The target is shikimate kinase from Planctomycetota.

Target sequence: MSPDAPSTLCLVGLRCVGKTTLGRRLAEHLSLPFVDLDDELEPDRAGPARSAGECLQDLGEEGFRDLESAALERVLKEEGARVVATGGGVVLRAANRELLRTRARCLWLHAPAEQLVLRAASDATVRPALSTGPPLEEWRAMEEERGEFYAEVSAARIDASGDQDEVLALLLAGI

Starting nanobody, numbered sequentially along its chain: EVQLVESGGGLVQAGGSLRLSCVASGITARIEVMAWYRQPPGNERDWVATIVRDIEIYADSVKGRFTVSRDNAKNTLYLQMNSLEPEDTATYYCWDHQRQIWGQGTLVTVSS

Predicted complex (target, then binder):
């Protein structure tokens, strides 16, 4: 009958690198459903689902990672290929890395820390009065901490420093 | 060893057209991802267009005026440039993404 369905594609990388925006566009080009993992954290909650930031604030790091791990497992075990934008810390747990390696083709969106600092600082919707974005050295530390995990799960590293249209072309090349 | 050779550059009046070619030589494997970049005099190299299989993606500054295409049998990438403006003056480079190699470039000069 038809050829095998395409594998699920996961975008990994630090926050502000463009995983949600580029993931949605990639899904459109491939005619696949798009899933933002942060929207899947609380599928059965009575009342409105919390944002990822609210979950982190209310539940702390470990509680948030538990929700994230459960969401990843549910989404990756569903039938049908899709494009999934993941959170920047999804790779921190070894069990999550195993799911990513075995149930998805992962593409690592990477941009220089200097650029990510500027992207985070210019996003007015994520700058509450009491917070500032991390300094450049913290972005570099996150890249050092997580880079090997992104590399471990990913089929390709995609330069996300340029124009979004150019990056989309690079994502399509990485499939 | 794979080489990319661009041709078709030259001097053209504003409003005119040019067609650039990029021939890949020394290649036995299929080229799936190729792009055009340009470097205006005294400026950084800017992305122009990419072709991935049958999908064409363009920079906003050239959409509707430029068309990228390729002939897989000849391992040749083309850039059809219409409605040229003086701001299009640049050295145009072909890029093979899979092999991470650049061509030598071809100069396009658009006069007023």
């Amino acid at each position: 009958m038809s050829p095998d369905a395409p594998s699920t594609l996961c975008l990994v990388g630090l926050r502000c690198v463009g995983k949600t925006t580029l993931g949605r566009r990639l899904a459109e080009h491939l005619s696949l459903p798009f899933v933002d993992l942060d929207d899947e954290l609380e599928p059965d909650r009575a009342g409105p689902a919390r944002s990822a930031g609210e979950c982190l604030q209310d539940l702390g790091e470990e509680g948030f990672r538990d929700l994230e791990s459960a969401a990843l497992e549910r989404v990756l075990k569903e039938e049908g290929a899709r494009v999934v934008a993941t959170g920047g810390g999804v790779v921190l747990r070894a069990a999550n890395r195993e799911l990513l390696r075995t149930r998805a083709r992962c593409l690592w969106l990477h941009a220089p820390a200097e650029q990510l600092v500027l992207r985070a600082a210019s996003d007015a919707t994520v700058r509450p009065a009491l917070s500032t974005g991390p300094p450049l050295e913290e972005w570099r530390a996150m890249e050092e901490e997580r880079g090997e995990f992104y590399a471990e799960v990913s089929a390709a590293r995609i330069d996300a420093s340029g124009d979004q249209d150019e990056v989309l072309a690079l994502l399509l090349a990485g499939i | 060893e794979v080489q990319l050779v661009e041709s078709g550059g030259g001097l053209v009046q504003a409003g005119g057209s040019l067609r650039l070619s990029c021939v890949a030589s020394g290649i036995t494997a299929r080229i799936e991802v190729m792009a055009w970049y340009r470097q205006p005099p005294g400026n950084e190299r800017d992305w122009v267009a990419t072709i991935v299989r049958d999908i064409e993606i363009y920079a906003d500054s050239v959409k509707g005026r430029f068309t990228v295409s390729r002939d897989n049998a000849k391992n040749t990438l083309y850039l059809q440039m219409n409605s040229l403006e003086p701001e299009d003056t640049a050295t145009y480079y072909c890029w093979d993404h899979q092999r991470q190699i650049w061509g030598q470039g071809t100069l396009v000069t658009v006069s007023s």

Nothing here comes from an experiment: the structures and all effects on binding are computed predictions.

## Variant 1: Arg53Tyr + Ile55Met + Ile57Val

In the binder's CDR2 loop, Arg53 hydrogen-bonds to the backbone of target Leu172, Ile55 rests against that leucine, and Ile57 touches target Asp165 and Ala169. What does Arg53Tyr + Ile55Met + Ile57Val do?

It is predicted to bind worse than the starting design, which remains the running best. The variant cannot be placed reliably on the target, so its contacts are unknown, and no single mutation can be blamed.

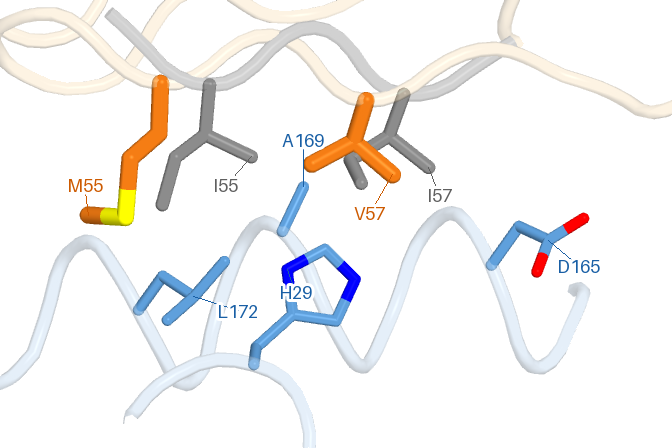
Ile57Val and Ile55Met, with old side chains in gray, new ones in orange, and target His29, Asp165, Ala169 and Leu172 in blue. Each close-up shows one of several predicted models, with close polar atoms joined by dashes; a bond that most other predictions lack is treated as absent in the text.

## Variant 2: Val33Leu + Val52Ile + Ile57Ser

Binder Val33, in CDR1, touches target Ala173, while binder Val52 meets target Leu172 and Ala173, and binder Ile57 meets target Asp165 and Ala169. How does Val33Leu + Val52Ile + Ile57Ser fare?

The combination is expected to reduce affinity and is dropped. No dependable binding position emerges. Larger side chains may crowd the target helix, or serine may sacrifice nonpolar contact, but these effects cannot be separated.

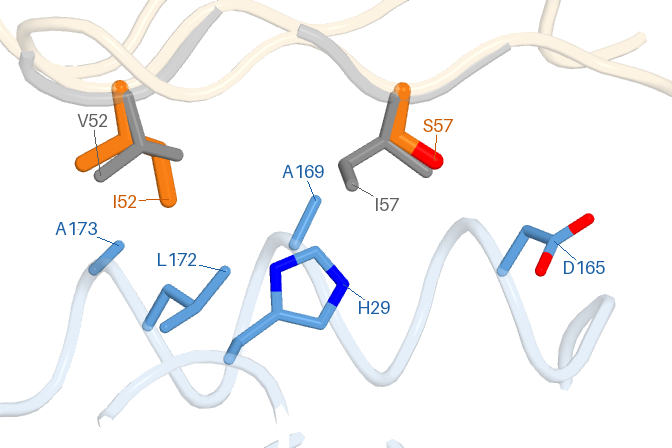
Val52Ile and Ile57Ser, overlaid on the earlier design's pose, with target His29, Asp165, Ala169, Leu172 and Ala173.

## Variant 3: Thr50Ser + Arg53Asn + Ile55Val

In CDR2, Thr50 sits against target Ala169, while the binder's Arg53 and Ile55 engage target Leu172. What follows from shortening them with Thr50Ser + Arg53Asn + Ile55Val?

This variant is predicted to bind worse, so the starting design stays. Its placement is too uncertain to reveal contacts, though the shorter side chains might reach the target less well.

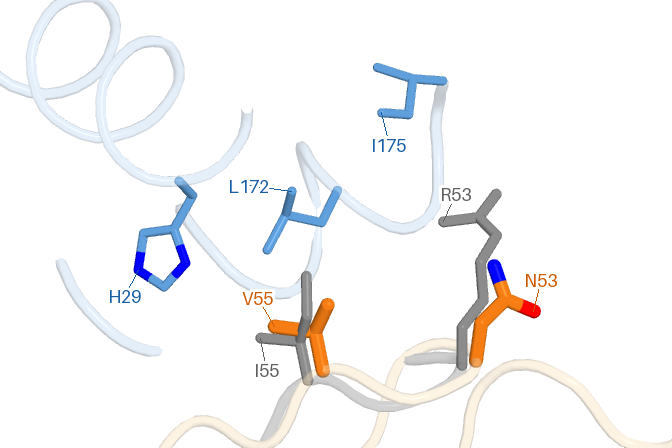
Ile55Val and Arg53Asn with target His29, Leu172 and Ile175.

## Variant 4: Val33Ala

Binder Val33 presents a branched side chain to target Ala173. What happens when Val33Ala trims it to a methyl group?

The mutation is expected to enhance affinity, and the variant becomes the running best. Ala33 still touches target Ala173, while binder Trp47 gains contact with target Ala169 and binder Ile55 with target His29. Binder Tyr37 loses its packing against target Glu166, and binder Arg53 its hydrogen bond. The smaller residue may let the nanobody settle differently against the helix.

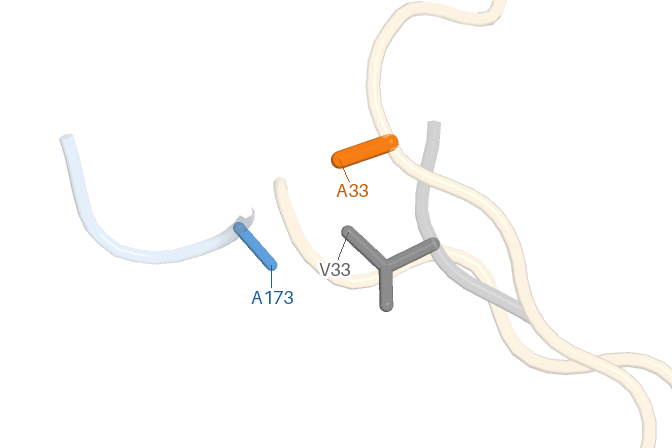
Val33Ala with target Ala173.

## Variant 5: Thr50Glu

Binder Thr50, small and uncharged, lies against target Ala169. How does the interface respond to Thr50Glu?

The variant is predicted to bind far worse than the running best, and threonine stays. There is no reliable bound arrangement to inspect. A long, charged side chain probably fits poorly against alanine, which offers nothing to replace the water a buried carboxylate loses.

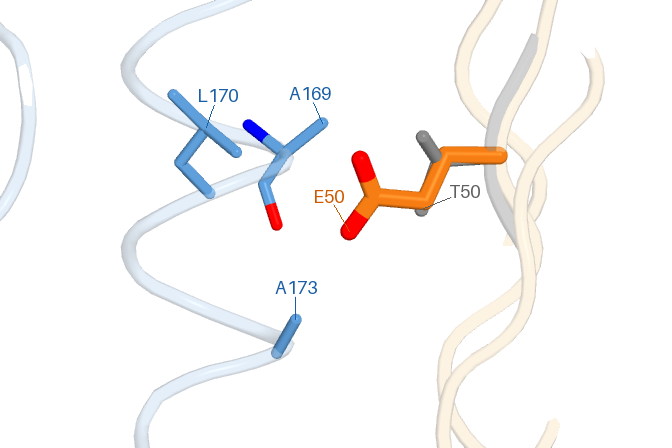
Thr50Glu, overlaid on the earlier design's pose, with target Ala169, Leu170 and Ala173.

## Variant 6: His97Thr

In the running best, His97 of CDR3 touches target Ala173. What comes of exchanging its ring for a short branch in His97Thr?

The exchange is expected to reduce affinity and is not kept. Thr97 still reaches target Ala173, but binder Trp47 loses contact with target Ala169. Threonine may fill this space less fully, loosening the fit elsewhere.

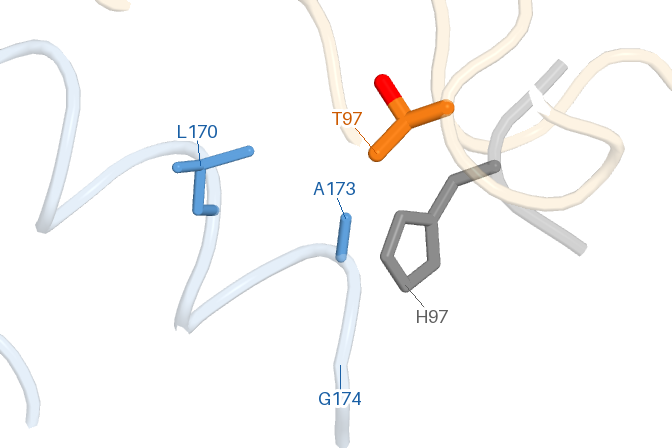
His97Thr with target Leu170, Ala173 and Gly174.

## Variant 7: His97Tyr

His97Tyr replaces the same binder histidine, beside target Ala173, with a larger aromatic residue. Which way does the prediction go?

This variant is predicted to bind better and becomes the running best, carrying Val33Ala + His97Tyr. Tyr97 contacts target Leu170 as well as Ala173. Its broad ring likely covers this nonpolar patch more completely than histidine or threonine can.

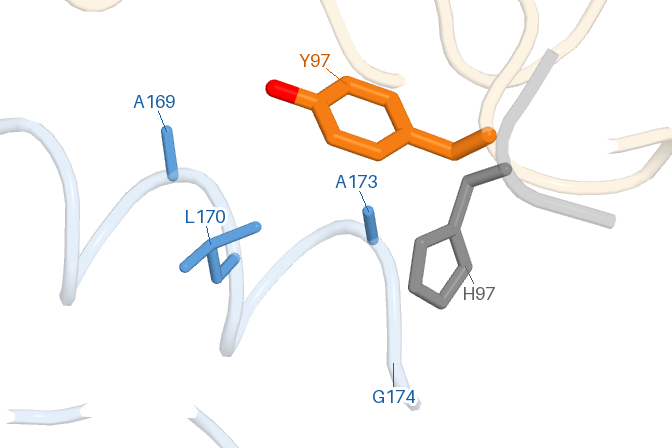
His97Tyr with target Ala169, Leu170, Ala173 and Gly174.

## Variant 8: Arg53Tyr

Binder Arg53 now only grazes target Leu30 and Ile175. What does Arg53Tyr do on its own?

It is expected to reduce affinity, leaving the running best unchanged. Tyr53 forms a hydrogen bond to the backbone of target Ser2, so the contacts alone do not explain the loss. A bond so near the chain's end, a region that is often mobile, may be worth little.

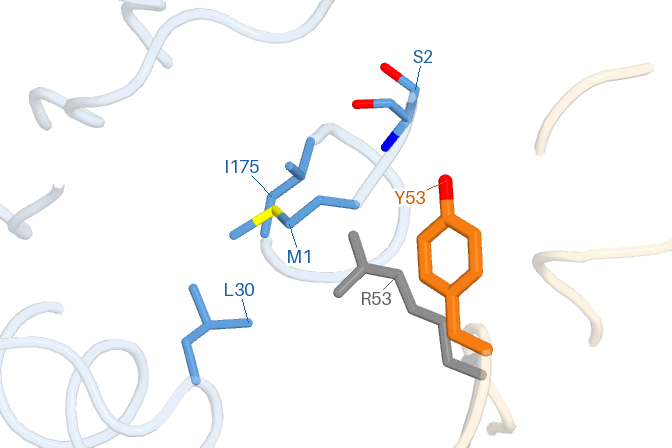
Arg53Tyr with target Met1, Ser2, Leu30 and Ile175.

## Variant 9: Val52Ala + Arg53His + Glu56Pro

Within CDR2, Val52 contacts target Leu172 and Ala173, Arg53 brushes target Leu30 and Ile175, and Glu56 has no lasting target partner. What is the effect of Val52Ala + Arg53His + Glu56Pro?

Together they are expected to enhance affinity, and all three join the running best. Ala52 keeps only the contact with target Leu172. His53 hydrogen-bonds to that leucine's backbone and lies against target Ile175, while Pro56 makes no consistent contact. Histidine may fit the helix end, alanine may make room, and proline may stiffen the loop, but the credit cannot be divided.

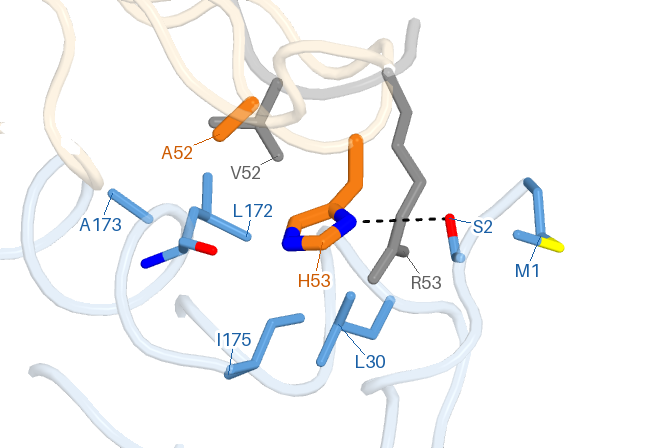
Arg53His and Val52Ala with target Met1, Ser2, Leu30, Leu172, Ala173 and Ile175.

## Variant 10: Ile57Lys

Binder Ile57 now nestles among target His29, Asp165, Leu168, Ala169 and Leu172. How does a positive charge, introduced by Ile57Lys, fare here?

The variant is predicted to bind far worse and is discarded. Its position on the target is unresolved. Although lysine could in principle pair with target Asp165, much of this patch is nonpolar and probably favors isoleucine's branched hydrocarbon.

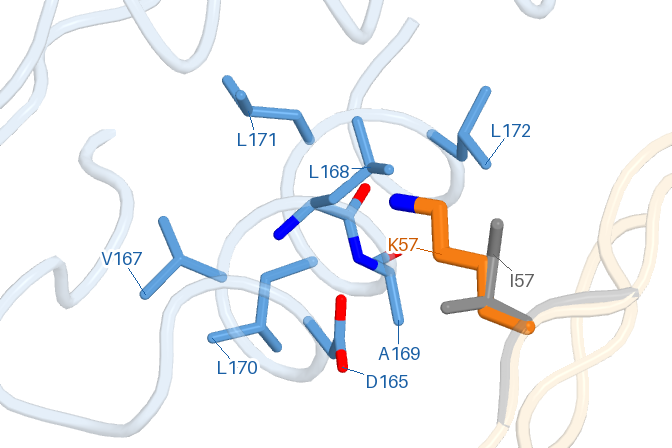
Ile57Lys, overlaid on the earlier design's pose, with target residues including Asp165, Leu168, Ala169 and Leu172.

## Variant 11: His53Tyr

Binder His53 bonds to the backbone of target Leu172 and touches target Ile175. What happens when His53Tyr swaps one ring for another?

The swap is expected to reduce affinity sharply, so histidine stays. Tyr53 retains contact with target Ile175 but lacks the hydrogen bond, and binder Ile57 loses contact with target His29. Tyrosine's polar group probably lies too far out to reach the same backbone partner.

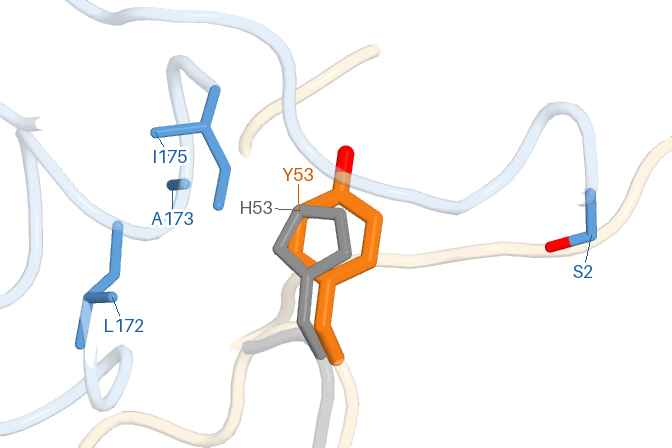
His53Tyr with target Ser2, Leu172, Ala173 and Ile175.

## Variant 12: Glu32Ile + Ile55Leu + Ile57Leu

Glu32, in CDR1, has no stable target contact. Binder Ile55 and Ile57 both touch target His29 and Leu172, with Ile57 also meeting target Asp165, Leu168 and Ala169. How does Glu32Ile + Ile55Leu + Ile57Leu compare with the running best?

It is predicted to bind far worse and is set aside, with no trustworthy picture of its contacts. Leucine branches differently from isoleucine and may fit less snugly, but the mutation at position 32 could also contribute.

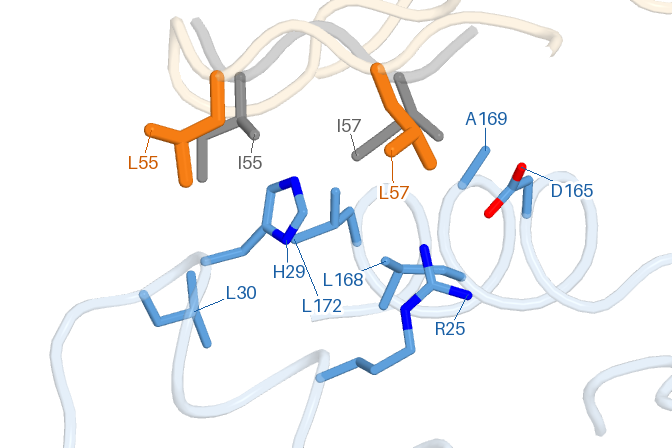
Ile57Leu and Ile55Leu with target residues including His29, Asp165, Leu168, Ala169 and Leu172.

## Variant 13: Gln100Asp

Gln100, in CDR3, makes no persistent contact with the target. What does Gln100Asp change?

The mutation is expected to reduce affinity and is not carried forward. Asp100 likewise lacks a steady partner, although binder Trp95 gains contact with target Leu170 and binder Tyr97 with target Gly174. These added contacts do not account for the result.

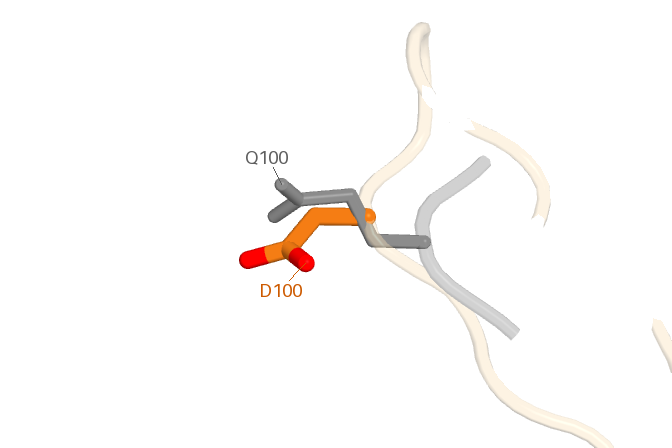
Gln100Asp, with no target residue close enough to be drawn.

## Variant 14: Glu32Lys

Binder Glu32 has no regular partner on the target. What results from reversing its charge with Glu32Lys?

The variant is predicted to bind about as well as the running best, which is retained. Lys32 forms no lasting contact either, suggesting that the sign of the charge matters little here.

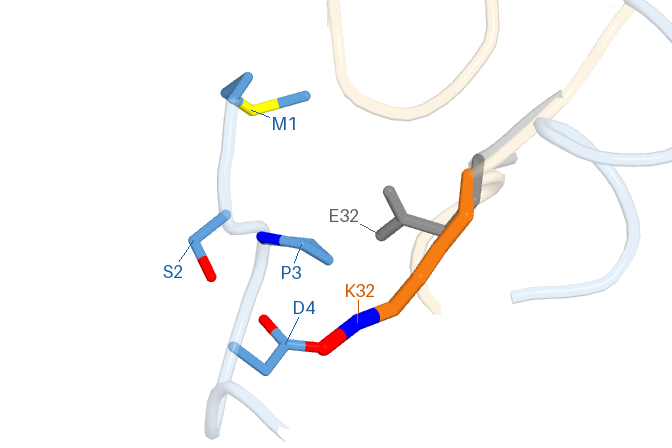
Glu32Lys with target Met1, Ser2, Pro3 and Asp4.

## Variant 15: Ile57Met

Binder Ile57 touches target His29, Asp165, Leu168, Ala169 and Leu172. How does Ile57Met, which keeps the side chain nonpolar but removes its branch, perform?

With methionine the nanobody is predicted to bind worse, so isoleucine stays. Met57 loses contact with target Asp165 and keeps the rest. Its flexibility may make it costlier to hold in place, suggesting that shape matters alongside hydrophobicity.

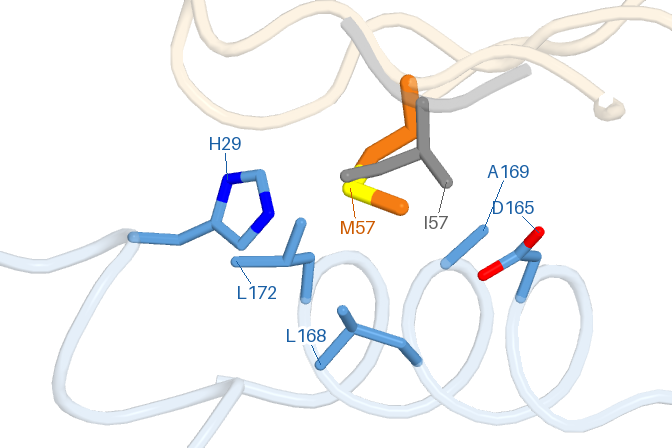
Ile57Met with target His29, Asp165, Leu168, Ala169 and Leu172.

## Variant 16: His53Glu

Binder His53 leans on target Ile175 while hydrogen-bonding to the backbone of target Leu172. What does an acidic replacement, His53Glu, bring?

It is expected to reduce affinity greatly and is rejected. The modelled complex is too uncertain to assign contacts. If histidine donates its hydrogen bond to a backbone carbonyl, charged glutamate could not do the same, and it also lacks a ring for packing.

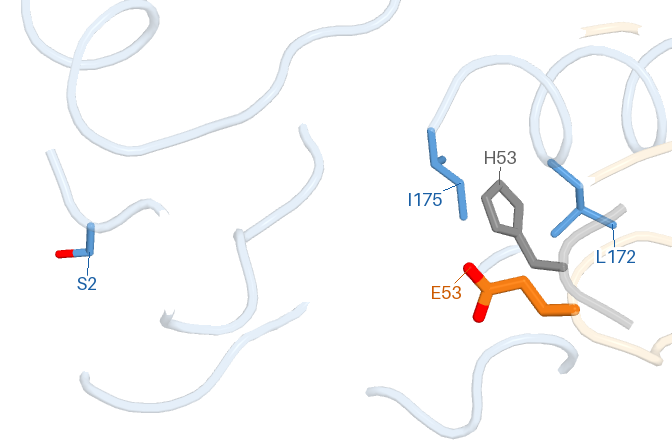
His53Glu with target Ser2, Leu172 and Ile175.

## The design and its interface

The overall best is variant 9, which carries Val33Ala + Val52Ala + Arg53His + Glu56Pro + His97Tyr. It is predicted to bind far better than the starting design, with moderate confidence in the modelled interface.

Final sequence: EVQLVESGGGLVQAGGSLRLSCVASGITARIEAMAWYRQPPGNERDWVATIAHDIPIYADSVKGRFTVSRDNAKNTLYLQMNSLEPEDTATYYCWDYQRQIWGQGTLVTVSS

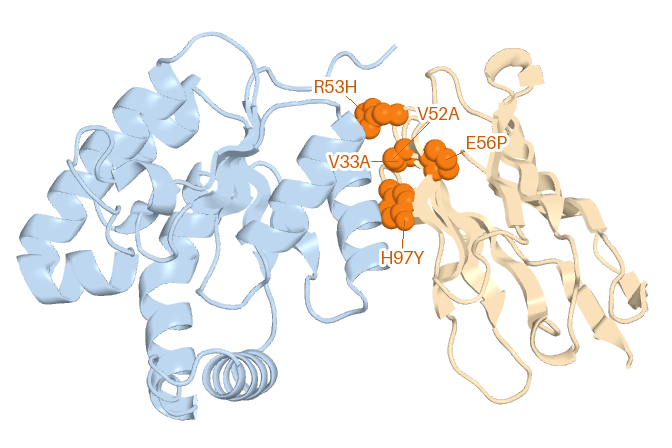
The whole final complex, with the target in pale blue, the binder in pale orange, and side chains that differ from the start as orange spheres.

The predictions favor a close, largely nonpolar fit along the target helix from Asp165 to Ala173. On the binder, that means a small residue at position 33 facing target Ala173, compact and uncharged Thr50 facing target Ala169, and aromatic Tyr97 covering target Leu170 and Ala173. Branched, nonpolar Ile57 spans target His29 and the helix, alongside binder Ile55, whose role is never tested alone. His53 supplies a small ring that both hydrogen-bonds to the backbone of target Leu172 and touches target Ile175. Binder Ala52 and Pro56 are supported only as part of a combination.

The unaltered framework also takes part. Its Tyr37 hydrogen-bonds to target Glu166, its Trp47 lies against target Asp165, Glu166 and Ala169, and its Lys63 forms a salt bridge with target Asp165, which also sits near the like charge of binder Asp60.

The predictions weigh most heavily against glutamate at binder position 50 or 53, tyrosine in place of His53, lysine at 57, and the combination Glu32Ile + Ile55Leu + Ile57Leu. They also disfavor methionine at 57, threonine at 97 and aspartate at 100. Where the binder's loops meet the helix, they favor uncharged side chains matched in size and shape to each position.